The binder covers a patch of the RNA polymerase sigma-70 factor from Actinomycetes where a helix, a proline-rich loop and nearby strands meet. The patch is largely hydrophobic, with charged side chains around its edge. Every statement about binding here comes from a prediction, and the structures too are computed rather than measured.

Target sequence: MLRDVLGFHATEVAGMLGTSVDSVKSALKRARAGLRQAAYEAPAAGSPEEDALVAKFVRAWESADVDGLVALLTDDVFVSMPPMPFEYRGRDVVARFCACLFQAGRRFDLVPARANGQPAFGAYLRDPSGVRHGTGLYVLTLTADRIAAMTRFDDSVLPAFGLPPSLPATSSSGP

Starting minibinder, 69 residues: GVRFDVDDYDFEDPAYREIMRPLLERANRRLEELVASGEFSEEEARQIARDRVAIEAWDALREFRRAAQ

Predicted structure:
């Protein structure tokens, strides 16, 4: 359909690639179905338990601390990146990918949001100018005190979650 | 090691397939170089190349949308 209509703007094409809240919800249902065990003993939204786990995740990710991140993952953690067909299962596999990402020099700031009732974050890639460009939305699926899944959506979904396309260079002064 | 072929992936959108094609071609060159180095098993080399192309895909999709504005 989309390829058969020459009059579409690229913005409309990008919107059709999965920027709707419904597309995010469907992908999170798939990620949940990919778990090997019941993963929905999640801490209550906004609870001290959720807040503690989320704070540890944010610190590890923002400081490129692979060991700190690995300590938060279940053994059978599942990472997916819709609409891209890349999936990662298992703590060691996810650790390797994160190490590769950070060794490529990528550094991120995370801005909290909520998606499908789950903790979510706009991920903003730092560039040499100090401006931080939105690259995606991470959504965590928690169980107990661990991360059972992470689903990464591209930056096209950010407006639907009230997140800006970029952050100014001066807002990175905090931990 | 099994090479990366764009036809082995089930893309929901044909446009994404064409974005990924040159990235997968680059991943195959990287795979060949890693194997030729003798430092990695074929499976390790494939995993390294796969991780790199996944990261590059993040940038490629973002660049596609920027160019379309």

The binder's second helix makes most of the contacts, lying against the target's helix at R96, F97, C100 and L101 and its loop at F86. Each mutant is made from, and compared with, the best design so far. Replacements are always in the binder.

Q: Does combining Y to F at position 16, I to K at 55, R to S at 62 and A to M at 68 raise, lower or preserve binding?

A: It lowers predicted binding sharply, and the mutant has no reliable placement on the target. In the starting design, I55 of the second helix rests against the target's F97, C100, L101 and R106, while the other replaced residues make little or no contact. A lysine in that greasy site, beside an arginine, is the likeliest cause, though it is not tested alone.

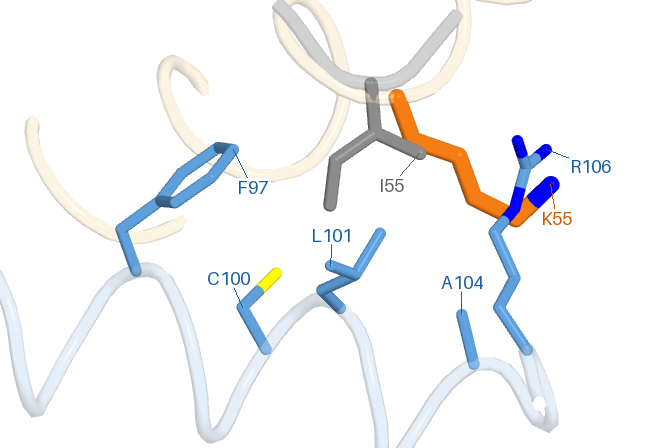
I to K at position 55 near target F97, C100, L101 and R106, laid onto the earlier pose, with the old side chain gray, the new one orange and target residues blue. Throughout, dashed lines are the polar contacts of just the one model drawn; the discussion ignores those that don't recur across predictions.

Q: Is the mutant with I to D at position 55 and R to N at 65 a poorer binder than the best design so far?

A: Yes, it is predicted to be far poorer, and its position is uncertain. Aspartate brings a charge to the hydrophobic site of I55. Farther along the helix, asparagine cannot keep the salt bridge from R65 to the target's D154. Either could be responsible.

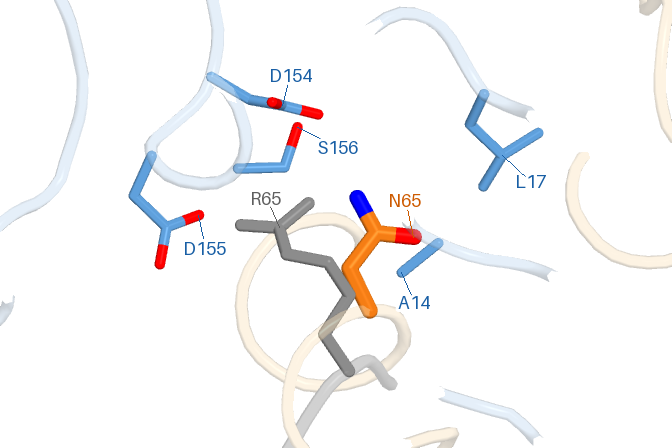
R to N at position 65, laid onto the earlier pose, near target D154, D155 and S156.

Q: Suppose I to P at position 55, R to E at 62, F to W at 64 and A to P at 68 are introduced. What happens to binding?

A: It would probably weaken greatly, and no dependable complex emerges. All of these lie in the second helix, where proline removes a backbone hydrogen bond and, at 55, also displaces a hydrophobic contact residue. Glutamate at 62 could repel the target's D155. F64 and A68 have no steady contact to lose.

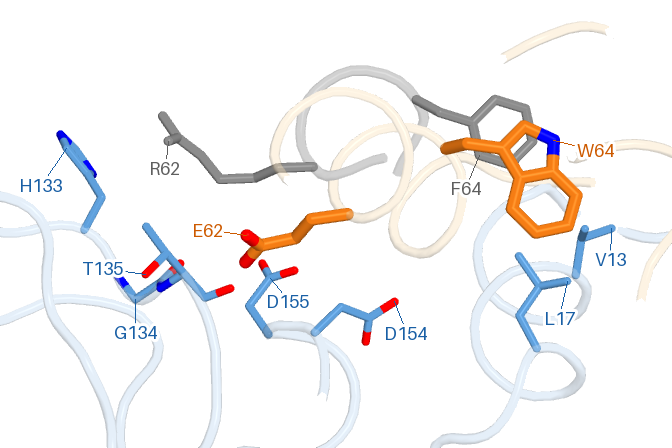
R to E at position 62 and F to W at 64, laid onto the earlier pose, with target H133, T135, D154 and D155.

Q: Is binding impaired by R to W at position 50 together with I to V at 55?

A: Yes, predicted binding is impaired, and the model cannot place the mutant with confidence. R50, in the second helix, lies against the target's F86 and hydrogen bonds to the backbone of E87. Tryptophan may fit poorly there, and valine may underfill the site of I55, but the effects cannot be separated.

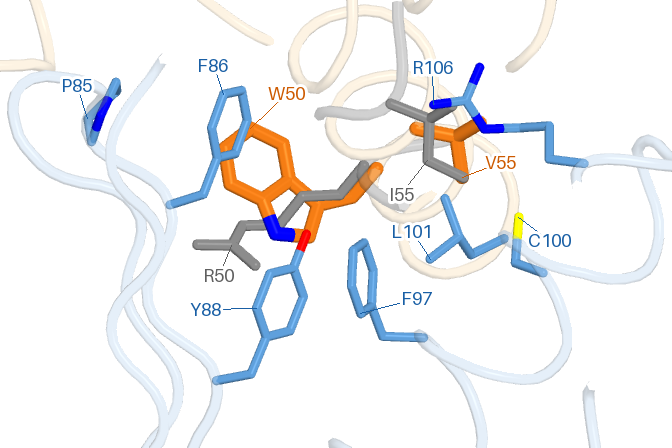
R to W at position 50 and I to V at 55, with target F86, Y88, F97, C100 and L101.

Q: Should I expect Q to Y at position 47 to boost binding?

A: No, expect a decline, with no trustworthy pose. Q47, early in the second helix, lies along the target's R96 and hydrogen bonds to it. A rigid aromatic ring probably cannot reproduce that flexible polar contact. The starting design remains the best design so far.

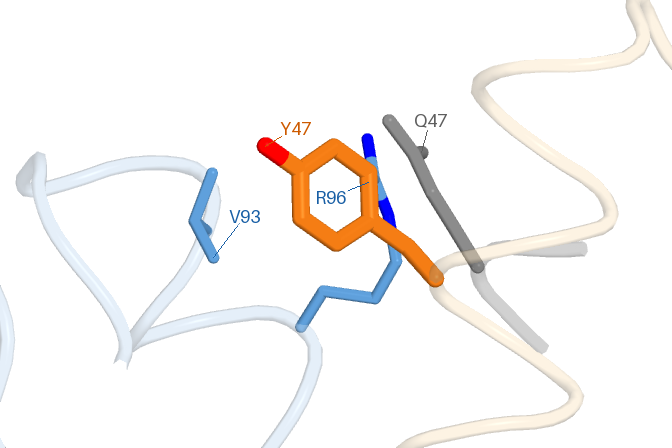
Q to Y at position 47, with target V93 and R96.

Q: Indicate whether L to Y at position 61 raises, lowers or preserves binding.

A: It raises predicted binding. L61, in the second helix, touches the target's D154, a poor partner for a purely hydrophobic side chain. Tyrosine instead meets P83 and M84 in the target's loop, and the binder's W58 gains a contact with F108. Proline and methionine both sit well against aromatic rings, which plausibly explains the gain. Y61 is carried forward.

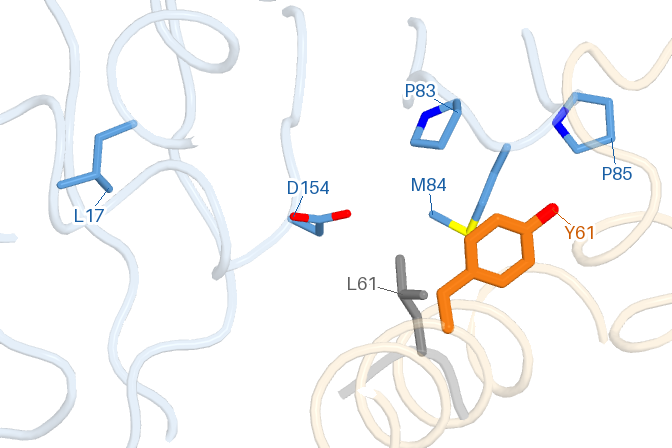
L to Y at position 61, with target P83, M84 and D154.

Q: Is the mutant with D to Y at position 59 a poorer binder than the best design so far?

A: No, it is predicted to be about equivalent. D59, in the second helix, forms a salt bridge with the target's R106. Tyrosine trades this for packing against L101, R106, F108 and L125. The binder shifts, so that its M20 reaches the target's M84 while its F11 leaves P85 and its Q47 leaves R96. Gains and losses seem to cancel, and D59 stays.

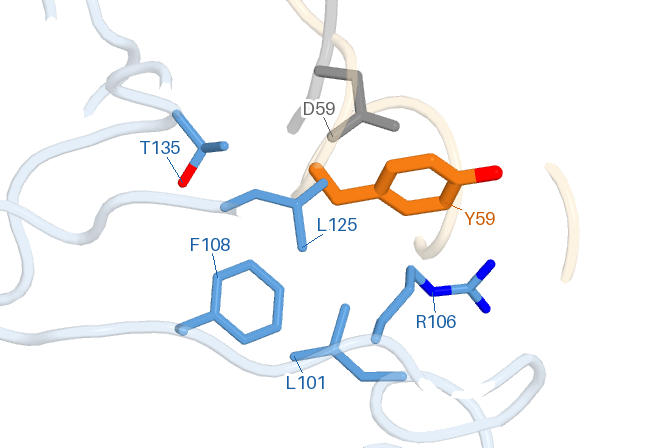
D to Y at position 59, with the old binder laid onto the new pose, near target L101, R106, F108 and L125.

Q: Suppose D to L at position 51 and I to A at 55 are introduced. What happens to binding?

A: It would probably weaken greatly, and the pose becomes unreliable. These residues sit a helical turn apart, both against the target's F97 and C100. Leucine gives up the salt bridge from D51 to the target's R96, and alanine removes most of the bulk of I55, likely leaving a gap.

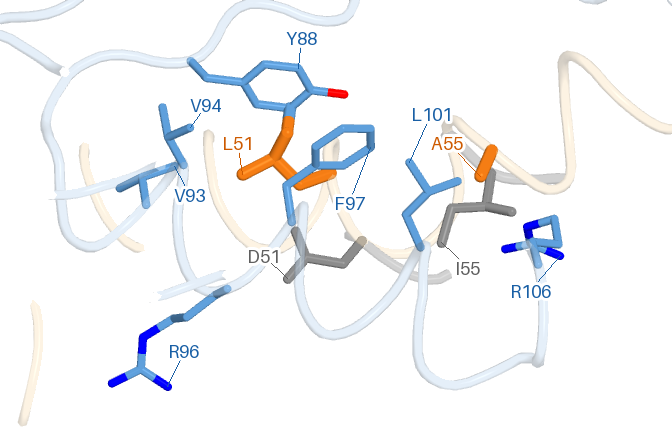
D to L at position 51 and I to A at 55, with target R96, F97 and L101.

Q: Is binding impaired by F to W at position 11, Q to W at 47, W to E at 58 and R to K at 65?

A: Yes, severely in the prediction, which finds no convincing placement. W58, in the second helix, nestles among the target's M81, M84, F97, L101, F108 and R152, so a small, charged glutamate there is the main suspect. The other replacements could contribute: the binder's loop residue F11 touches P85, Q47 touches R96, and R65 pairs with D154 and D155.

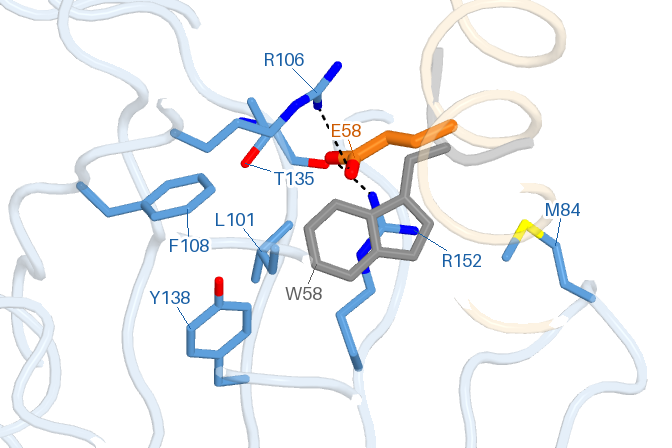
W to E at position 58, with target M84, L101, F108 and R152.

Q: Should I expect W to V at position 58 with D to Y at 59 to boost binding?

A: No, expect a steep decline and an uncertain pose. Tyrosine at 59 is tolerated alone, despite losing the salt bridge to the target's R106, so suspicion falls on position 58. Valine is hydrophobic but probably far too small to span the pocket that tryptophan fills.

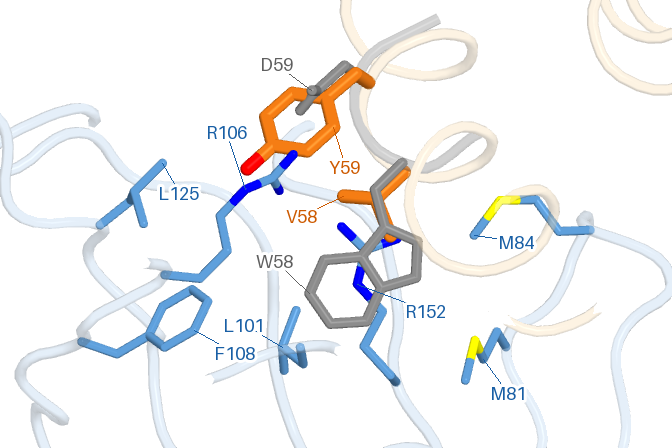
W to V at position 58 and D to Y at 59, laid onto the earlier pose, with target M81, L101, R106 and F108.

Q: Does R to N at position 65, on its own, raise, lower or preserve binding?

A: It preserves predicted binding. Salt bridges to the target's D154 and D155 give way to a hydrogen bond with D154, which appears to be enough at this polar edge. That points to aspartate at 55 as the trouble in the earlier pairing, although that mutant lacks Y61. With nothing gained, R65 stays.

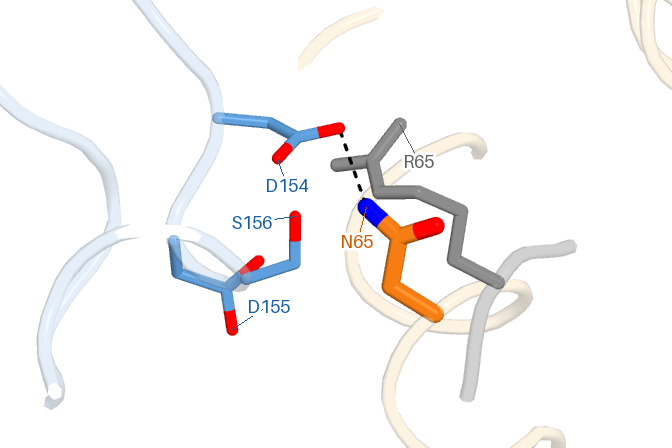
R to N at position 65, with target D154, D155 and S156.

Q: Is the mutant with only I to V at position 55 a poorer binder than the best design so far?

A: Yes, it is predicted to be much poorer. Valine still touches the target's F97, C100 and L101, but the binder shifts and its W58 loses F108. The contacts alone hardly explain so large a drop. Perhaps isoleucine's extra carbon makes the snug fit that seats the helix. I55 stays.

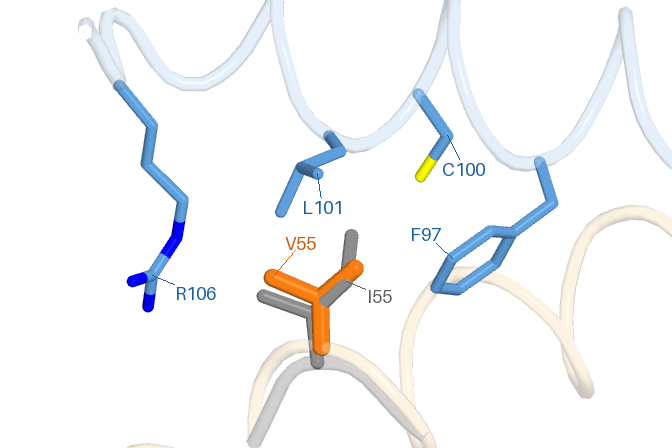
I to V at position 55, with target F97, C100, L101 and R106.

Q: Suppose A to I at position 57 and W to H at 58 are introduced. What happens to binding?

A: It would probably weaken greatly. Isoleucine settles against the target's F86, which alanine only grazes. Histidine keeps M81, M84 and R152 and adds F86, but no longer reaches F97, L101 or F108. The binder moves, its M20 and V53 leave F86, and its R62 comes near the like-charged R152. The smaller, more polar ring is a likely cause, though isoleucine may share the blame.

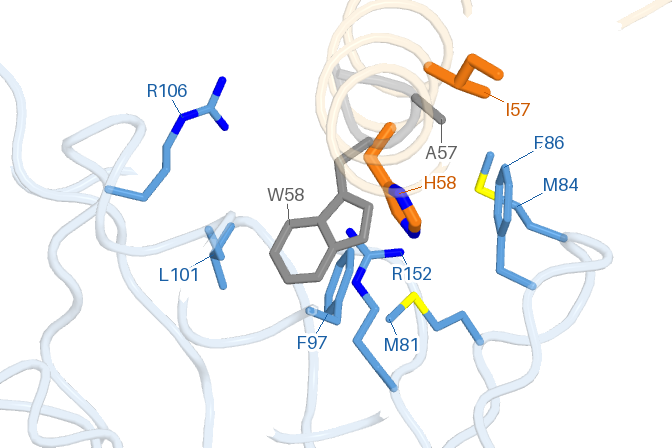
A to I at position 57 and W to H at 58, with target M81, F86, F97, L101 and R152.

Q: Is binding impaired by D to N at position 51 together with V to M at 53?

A: Not at all; predicted binding is enhanced. Asparagine loses the salt bridge to the target's R96 but hydrogen bonds to Y88 and keeps F97 and C100. Methionine, like valine, lies against F86. The pose shifts, bringing the binder's A57 onto F86 and its F11 off P85. A neutral amide may be easier to bury than aspartate, and methionine may cover F86 better. Neither is tested alone, and both are carried forward.

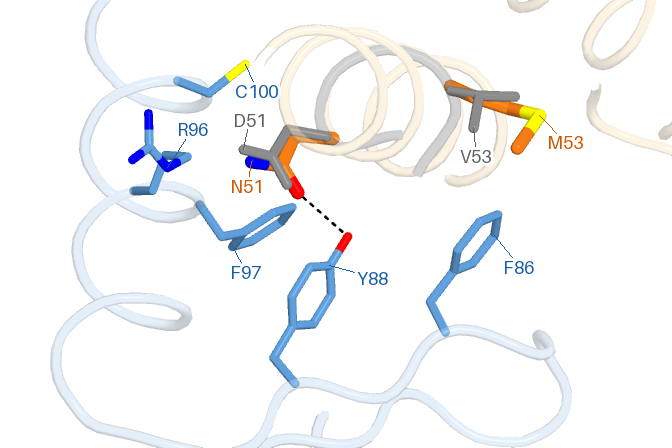
D to N at position 51 and V to M at 53, with target F86, Y88, R96 and F97.

Q: Should I expect Y to V at position 16 with Q to E at 47 to boost binding?

A: Yes, a boost is likely. In the first helix, Y16 only brushes the target's P83, whereas valine contacts P83 and M84. Glutamate stays against the target's R96 and adds a salt bridge, giving that arginine an acidic partner again. As the binder shifts, its M20 gains M84 and P85, while W58 loses M84 and F97 and D59 parts from R106. Either replacement could drive the gain, and both are kept.

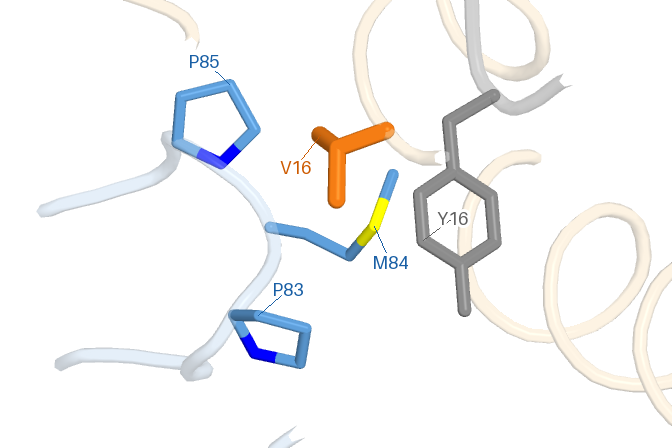
Y to V at position 16, with target P83, M84 and P85.

Q: Does combining R to F at position 50, A to V at 54, R to G at 62 and A to Q at 68 raise, lower or preserve binding?

A: It raises predicted binding. Phenylalanine keeps the target's F86 and swaps a hydrogen bond to Y88 for packing against it. Valine extends alanine's contact with F86 to M81, Y88 and F97. Glycine removes both a salt bridge to D155 and an unfavorable approach to R152, and position 68 still makes no steady contact. In the shifted pose, the binder's W58 regains F97 and D59 regains R106, while V16 leaves the target's loop. Fuller hydrophobic packing is a plausible reason, but no single replacement can be credited. All are kept.

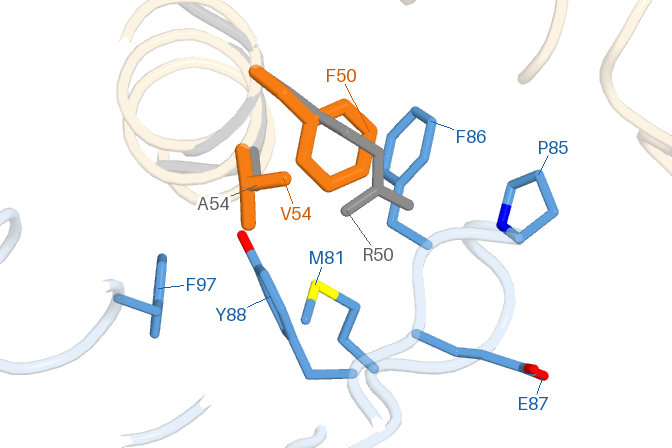
R to F at position 50 and A to V at 54, with target M81, F86, Y88 and F97.

This mutant is the best design overall. It carries V16, E47, F50, N51, M53, V54, Y61, G62 and Q68, has a confidently modelled interface, and is predicted to bind far better than the starting design.

Final sequence: GVRFDVDDYDFEDPAVREIMRPLLERANRRLEELVASGEFSEEEAREIAFNRMVIEAWDAYGEFRRAQQ

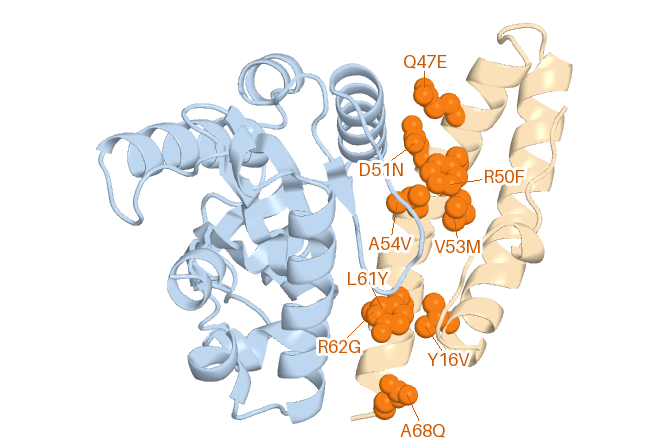
The whole final complex, with the target pale blue, the binder pale orange and side chains that differ from the start as orange spheres.

For this target, the predictions favor a helix anchored by isoleucine at 55 and tryptophan at 58, filling the hydrophobic surface around the target's M81, F97, C100 and L101. An aromatic ring at 61 suits the target's P83 and M84. Hydrophobic side chains at 50, 53 and 54 cover the target's F86 and Y88, with a neutral hydrogen bonder at 51, though these are supported only in combination. The binder's Y9, F11 and M20 also rest on that loop.

At the edge, the favored design places an acid at 47 opposite the target's R96. Positions 59 and 65 look more forgiving, since each can exchange its salt bridge for another kind of contact. The predictions argue against shrinking or charging the side chains at 55 and 58, against a bulky aromatic at 47, and, less directly, against proline in the binding helix.